# Mutating a minibinder against a Bacillota SAM-dependent methyltransferase

The target, a SAM-dependent methyltransferase or one domain of it: MKEFRLSPRLYAIARAAESGRHIVDVGTDHGYIPVWLALRGQTERITATDIRPGPLERAMRSAEAHGVESRIRFVLCDGLSYDGASAADSVIIAGMGGETIISILAGAPWTKSGTRLILQPQTRQDELCVWLAGEGYPLDGAVLAEDAGRLYAIISAHGDGVSRRPVFIEDVLAENRDPLLPCWLDARIAVLQKAAGGLALARSGTDGLWVGGRLQRLQSIREGI

The starting 84-residue minibinder: MRREAYEARVRARALPGGLVELEITVYRKEDGERELPMSRAKVKVDFAKKQVTVQLPPAEQSDELSVRILFRILRMVLERFRRQ

Predicted structure:
């Protein structure tokens, strides 16, 4: 058996998804998560998608190098826009901005019928959480992974189509008492403090109030640790 | 030093709904001109839905060069599709 190791970020994503029977990795890039799942031999169907030919070819090469290329279906497509996507019970969308994750899910309303989601947003995490709640994707969990000196949040959710009030990543992490939560809060607070300073200089109204409210909430959680 | 000969053969079949199936097989010739299938791909191109599906079925034998030839052909198919 070839030894194959995922980075801490990719490992956290793969572990969150591993119980799925029919898993699709959207924007698979190098195909490492599909290869890891295939080597475990417990996933019935694995699909690796990418919108660009280069990354998809790299995924095929990674799979071939580990002898699992016949265990993975490779699809060049936009997001989840491919035949048979709705047969997936678990969807991974990782390494993308929150707007891109929103766009992919908005184009795949079948995900509101019980599909599990493993999401790793790189930006606009709060906007993503607001959208997920409003569109009927409740959060089931969140974990933090440290990789190359950066913290990444991996969100588990599912789609049931029932609109709710937002639950943010820090709310789930605080409930679970994640040991990396203080570091994540400090980093998030710093980002929001910069944003609040810039909005104050521009005298922006609605955005400034929203950022201020988020900042105050994060600071309150941090002080309670 | 004898140069090994590799040949790629593509079979294409048009299907209803604007689908095209490609079967790509890379062969290696041996002494006595026997052709051995080395690596294969099945490709479905859907121009209407703007997707390409690639499956890489197991081969009884393969080598590094045949796989590189196959992936070069696959990359050209994917790039050609994206330029459409």
């Amino acid at each position: 058996m070839k030894e194959f190791r995922l980075s801490p970020r990719l490992y956290a994503i793969a572990r969150a998804a591993e119980s799925g029977r029919h898993i699709v990795d959207v924007g698979t890039d190098h195909g490492y998560i599909p290869v890891w799942l295939a080597l475990r031999g417990q996933t019935e169907r694995i699909t690796a998608t990418d919108i660009r030919p280069g990354p998809l070819e790299r995924a095929m090469r990674s799979a071939e190098a580990h002898g699992v290329e016949s265990r993975i279906r490779f699809v060049l497509c936009d997001g989840l826009s491919y035949d048979g996507a709705s047969a997936a019970d678990s969807v991974i969308i990782a390494g993308m901005g929150g707007e891109t994750i929103i766009s992919i899910l908005a184009g795949a309303p079948w995900t509101k019928s019980g599909t599990r989601l493993i999401l790793q947003p790189q930006t606009r995490q709060d906007e993503l959480c607001v959208w997920l709640a409003g569109e009927g994707y409740p959060l089931d969990g969140a974990v933090l992974a440290e990789d190359a000196g950066r913290l990444y949040a991996i969100i588990s959710a599912h789609g049931d189509g029932v609109s709710r009030r937002p639950v943010f990543i820090e709310d789930v992490l605080a409930e679970n008492r994640d040991p990396l939560l203080p570091c994540w809060l400090d980093a998030r607070i710093a980002v929001l403090q910069k944003a609040a300073g810039g909005l104050a200089l521009a005298r922006s109204g609605t955005d400034g109030l929203w950022v201020g409210g988020r900042l105050q909430r994060l600071q309150s959680i941090r002080e309670g640790i | 030093m004898r140069r090994e000969a590799y040949e790629a053969r593509v079979r294409a079949r048009a299907l209803p709904g604007g689908l095209v199936e490609l079967e790509i097989t890379v062969y290696r010739k041996e002494d006595g001109e026997r052709e051995l299938p080395m690596s294969r791909a099945k490709v479905k191109v859907d121009f209407a839905k703007k997707q390409v599906t690639v499956q890489l079925p197991p081969a009884e034998q393969s080598d590094e060069l045949s796989v590189r030839i196959l992936f070069r052909i696959l990359r050209m198919v994917l790039e050609r599709f994206r330029r459409q």

The site comprised a target helix (P53 to E64), a neighboring strand (R73 to L76), and residues around S70 and D83. The binder's fourth strand paired with the target strand, making backbone hydrogen bonds from V52 to target L76 and from V54 to target F74, while its helix lay against the target helix. All structures and effects here were computed by modelling the interface, not measured.

Mutated positions always belong to the binder. Each variant was built on, and compared with, the running best, initially the starting design.

## K to H at position 49, L to I at position 78

Loop residue K49 formed a salt bridge with target D83, and helix residue L78 packed against target P53 and L76. The calculation strongly disfavored this variant. H49 had no stable partner, I78 kept only P53, and binder L74 and R75 lost packing on the target helix. Either the missing bridge or the branched isoleucine's fit could have been responsible.

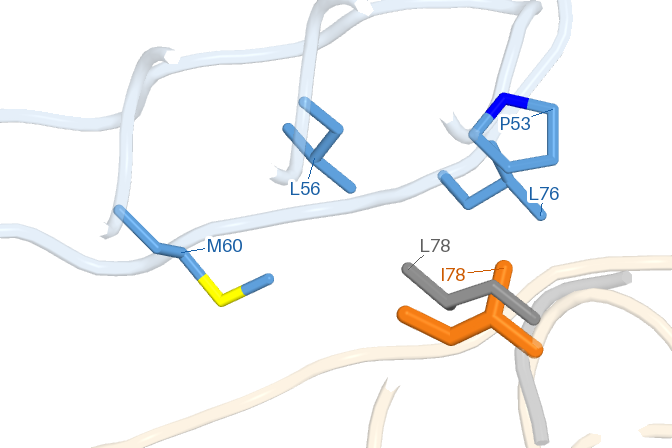
L to I at position 78, with the old side chain gray, the new one orange, and target P53, L56, M60 and L76 blue. Throughout, dashed lines are the polar contacts of just the one model drawn; a bond that most other predictions lack is treated as absent in the text.

## P to L at position 57, F to I at position 71

P57, in a loop, only grazed target S70, while F71, in the helix, lay against target M60, R61 and E64. The modelled interaction got stronger, making this the running best. Both replacements kept the same partners, and binder Q55 gained a hydrogen bond to the target S70 backbone. A smaller side chain or a freer loop may have improved the seating.

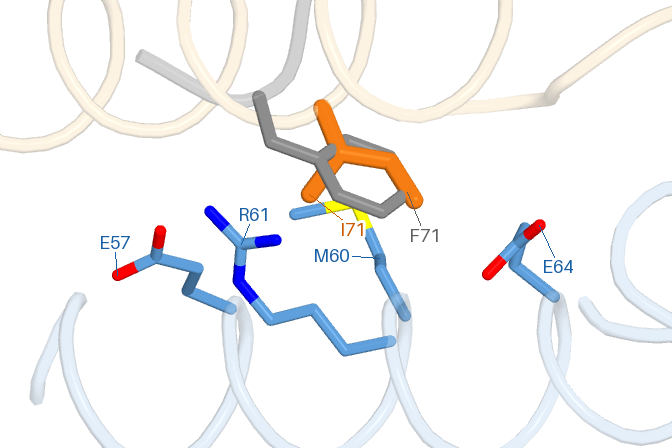
F to I at position 71, with target E57, M60, R61 and E64.

## E to V at position 23, L to M at position 78

E23, on the second strand, had no lasting target contact; L78 now touched target P53, L56 and L76. The pair was predicted to be neutral and was not kept. V23 stayed clear of the target, and M78 additionally reached target M60. Flexible methionine apparently suited this hydrophobic patch about as well as leucine.

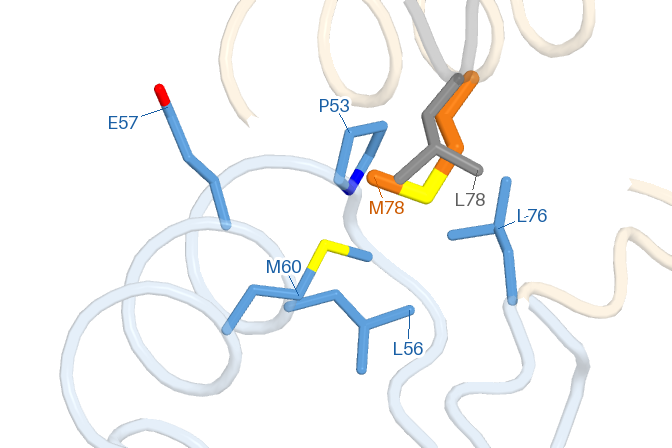
L to M at position 78, with target P53, L56, E57, M60 and L76.

## P to V at position 58, L to M at position 78

Loop residue P58 rested on target S70, and L78 sat in its hydrophobic patch. Here the modelled interaction weakened. M78 packed as in the previous variant, but V58 shifted to target E69 and binder L56 lost target M60. Since methionine had been tolerated, suspicion fell on removing a proline that may have shaped the loop.

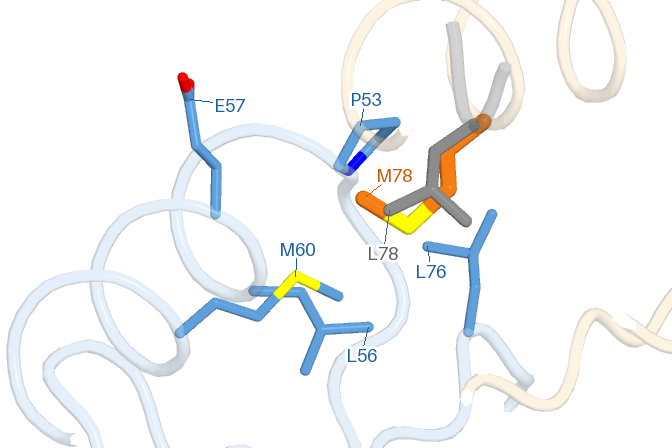
L to M at position 78, alongside target P53, L56, E57, M60 and L76.

## V to E at position 52, L to H at position 56

On the pairing strand, V52 packed against target L76, and L56 against target M60, E69 and F74. These mutations were predicted to be severely deleterious. The binder could not be placed reliably, so its new contacts were unknown. Polar groups probably fitted poorly on this largely nonpolar surface.

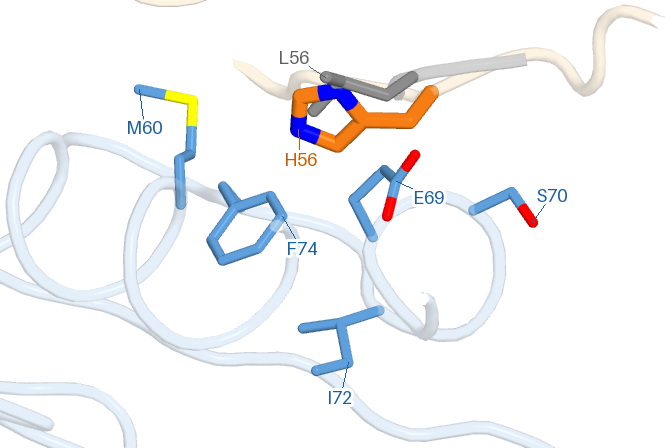
L to H at position 56, overlaid on the earlier pose, with target M60, E69, S70, I72 and F74.

## L to V at position 74, L to K at position 78

In the helix, L74 touched target M60, and L78 touched target P53, L56 and L76. The variant was heavily disfavored by the calculation, and no dependable binding mode emerged. Valine shortens the reach and is a poorer helix former, while lysine would bring a charge into the hydrophobic patch; either could have mattered.

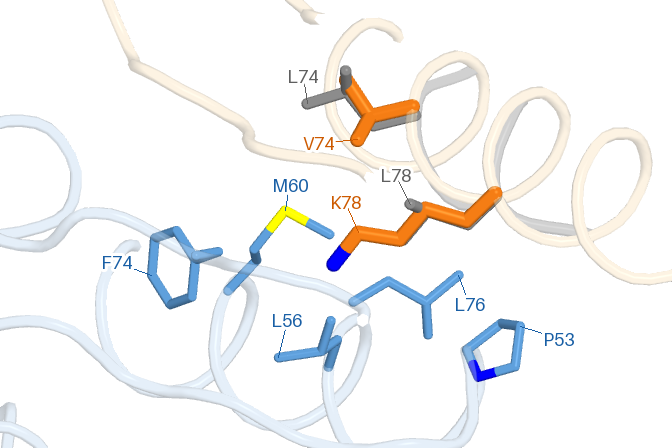
L to K at position 78 and L to V at position 74, overlaid on the earlier pose, with target P53, L56, M60, F74 and L76.

## V to R at position 52, R to M at position 82

V52 paired with target L76. R82, near the helix end, packed on target P53 and hydrogen-bonded to the target I51 backbone, close to the like-charged target R52. The modelled interaction became much weaker. Binder R52 retained valine's contacts, but M82 only brushed the target and binder F81 lost target L76. A charge beside that leucine, or the lost hydrogen bond, may have loosened this end.

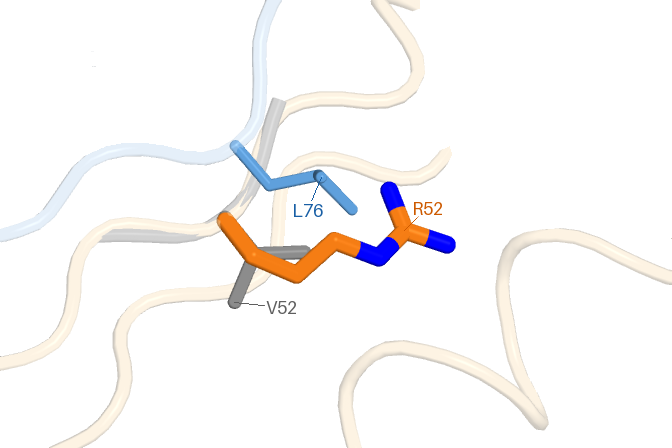
V to R at position 52, with target L76.

## V to M at position 54, L to Q at position 56

V54 paired with and packed on target F74, which L56 also touched, along with target M60 and E69. The predicted effect was sharply deleterious, leaving no trustworthy model of the complex. Methionine may have crowded the strand, or glutamine may have been too polar for the surface leucine had covered.

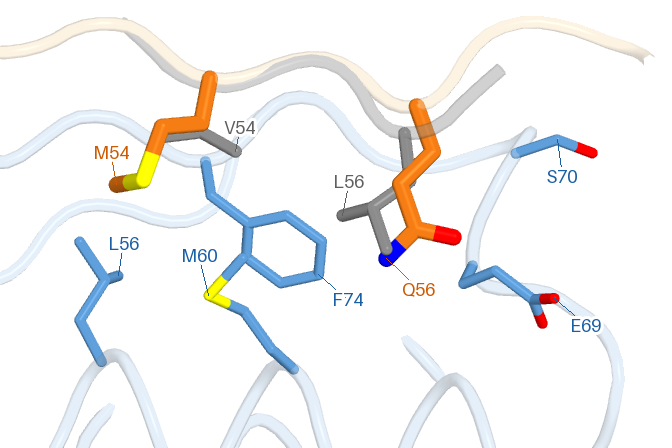
V to M at position 54 and L to Q at position 56, with target L56, M60, E69, S70 and F74.

## R to E at position 68, E to Q at position 79

In the helix, R68 made a salt bridge with target E64, and E79 lay against target P53. The calculation disfavored the pair. E68 bridged to target R61 instead, Q79 stayed on P53, and binder V67 lost target E69. These contacts did not clearly explain the decline.

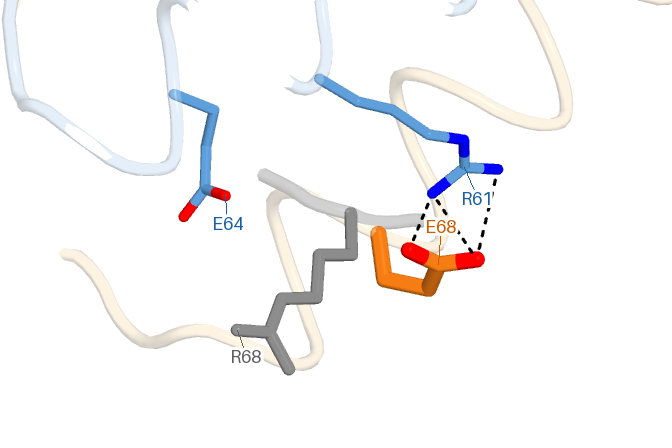
R to E at position 68, with target R61 and E64.

## Q to F at position 51, L to M at position 78

Q51, on the pairing strand, touched target Y82 and hydrogen-bonded to the target D83 backbone; L78 occupied the hydrophobic patch. This combination was predicted to be beneficial and became the running best. F51 packed against target C77, Y82 and D83, and M78 again reached target M60. Methionine's earlier neutral showing suggested that the ring's broad packing mattered, though F51 was never tested alone.

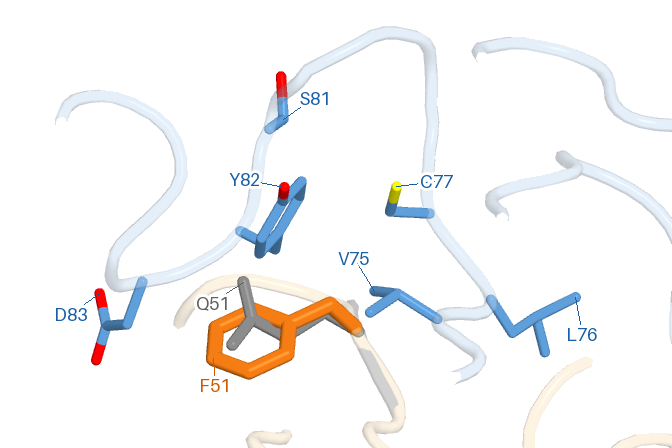
Q to F at position 51, with target V75, L76, C77, S81, Y82 and D83.

## V to I at position 54, Q to D at position 55

V54 touched target M60 while pairing with target F74, and Q55 hydrogen-bonded to the target S70 backbone. The modelled interaction hardly changed, so neither mutation was retained. I54 added packing on F74 and D55 formed a salt bridge with target R73, but binder M78 lost M60. Gains and losses may have cancelled.

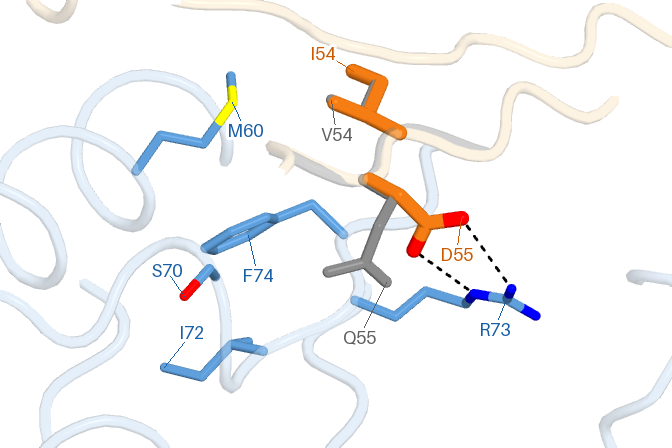
V to I at position 54 and Q to D at position 55, with target M60, S70, I72, R73 and F74.

## G to D at position 18, V to G at position 67

Loop residue G18 had no persistent target contact, and helix residue V67 leaned on target E64. The calculation was indifferent to this variant. D18 found no partner and G67 scarcely reached E64, suggesting that valine's packing there contributed little.

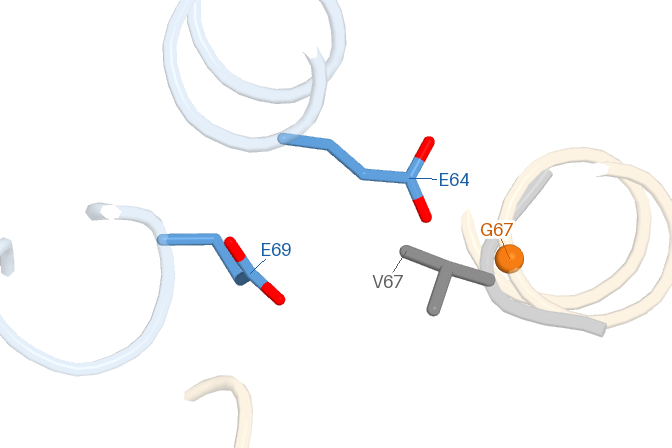
V to G at position 67, with target E64 and E69.

## K to F at position 50, L to N at position 56

On the pairing strand, K50 skimmed target L76 and C77, while L56 covered target M60, E69 and F74. The modelled interaction weakened greatly. F50 stayed marginal, and N56 hydrogen-bonded to the E69 backbone but abandoned M60 and F74; binder P58 also lost target S70. As with histidine and glutamine, lost hydrophobic packing was a plausible cause, although each came with another mutation.

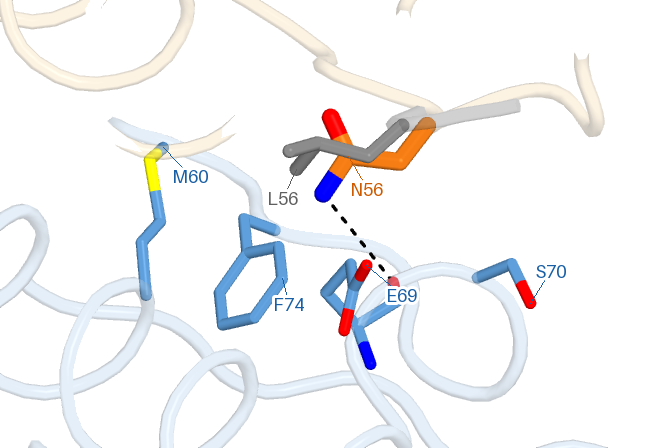
L to N at position 56, with target M60, E69, S70 and F74.

## T to I at position 53, V to I at position 54

T53 lay against target R73, and V54 against target M60. The predicted result was neutral. I53 extended to target V75 and Y82 and I54 packed on target F74, but binder F51 lost target C77 and binder M78 lost M60. The extra bulk seemed merely to redistribute packing.

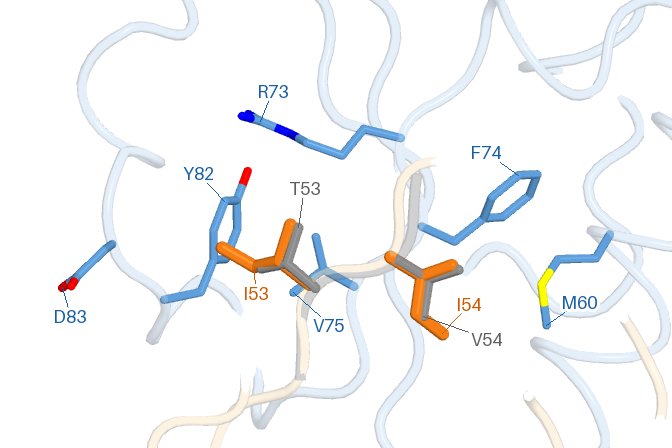
T to I at position 53 and V to I at position 54, with target M60, R73, F74, V75, Y82 and D83.

## Q to D at position 55, V to S at position 67

Q55 bonded to the target S70 backbone, and V67 touched target E64. The calculation neither favored nor disfavored the change. S67 kept its partner and D55 again bridged to target R73, apparently an even trade for the hydrogen bond.

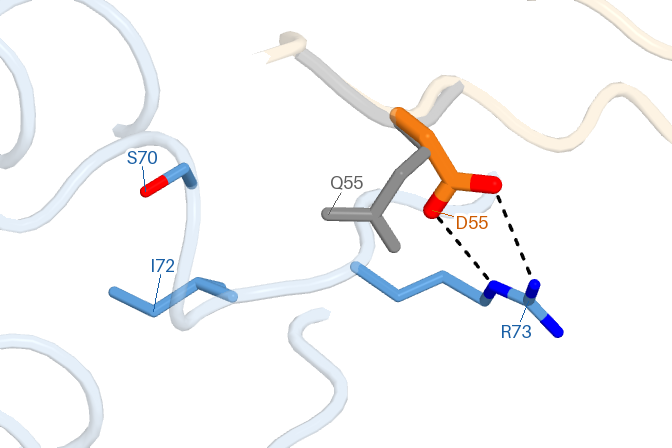
Q to D at position 55, with target S70, I72 and R73.

## T to Q at position 53, R to N at position 75

T53 touched target R73. Helix residue R75 lay along target P53 and G54 and formed a salt bridge with target E57. Predicted binding stayed about level. Q53 added target V75, and N75 hydrogen-bonded to E57, so a neutral polar group seemed sufficient there.

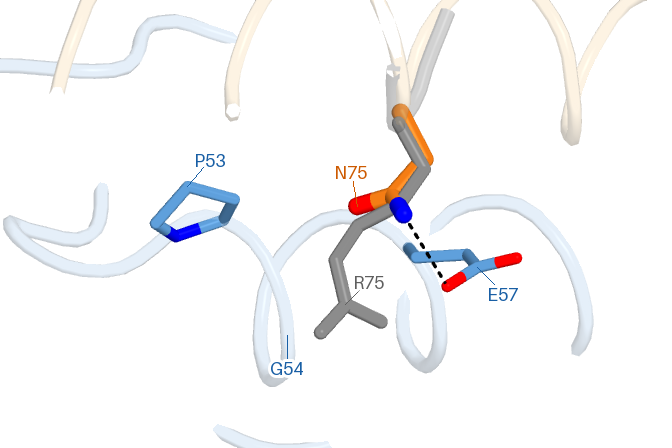
R to N at position 75, with target P53, G54 and E57.

## R to K at position 72, E to N at position 79

R72, in the helix, sat near the like-charged target R61, and E79 touched target P53. This pair was predicted to be neutral and was not kept. K72 preserved the charge proximity, while N79 nearly lost P53, a contact that was probably minor.

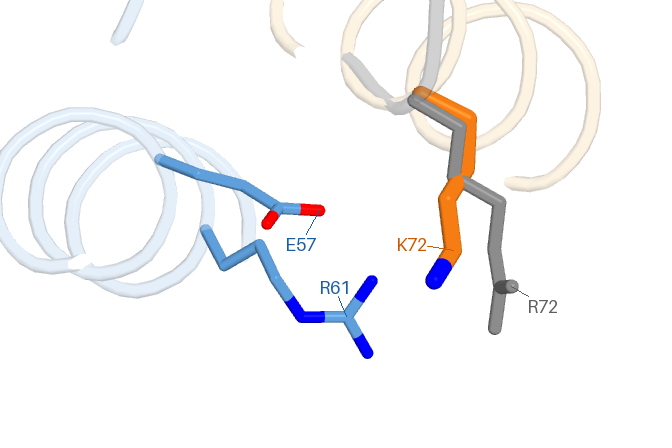
R to K at position 72, with target E57 and R61.

## The final design and what the target wants

The best design overall: MRREAYEARVRARALPGGLVELEITVYRKEDGERELPMSRAKVKVDFAKKFVTVQLLPAEQSDELSVRILIRILRMVMERFRRQ

It carried P to L at position 57, F to I at position 71, Q to F at position 51 and L to M at position 78. Its interface was confidently modelled and was favored over that of the starting design.

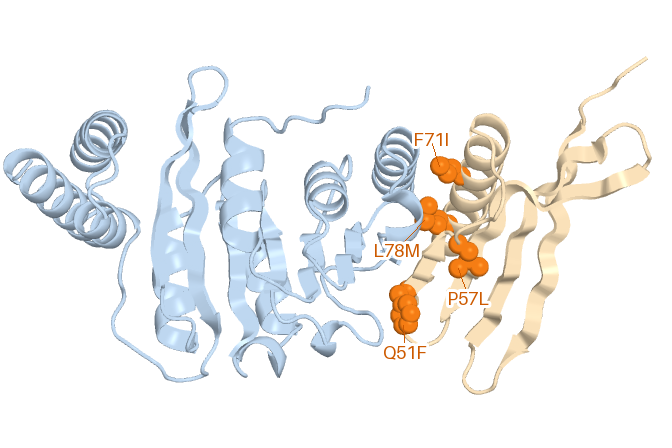
The final complex, with the target pale blue, the binder pale orange, and side chains differing from the start as orange spheres.

The predictions favored a paired strand and a helix jointly covering target P53, L56, M60, F74 and L76 with nonpolar side chains. On the binder, that meant valine at 52, valine or isoleucine at 54, leucine at 56 and 74, and leucine or methionine at 78. The favored variants also placed an aromatic ring at 51, against target Y82, and isoleucine at 71, over target M60 and R61, although neither was isolated from its companion mutation.

Variants with polar or charged residues at binder positions 52, 56 or 78 were all strongly disfavored. Those replacing K49, P58, R68 or R82 also fared worse, so the predictions supported keeping them, with the same caveat about paired mutations. Positions 53, 55, 67, 72, 75 and 79 tolerated substitution, and new salt bridges at the rim brought no predicted gain.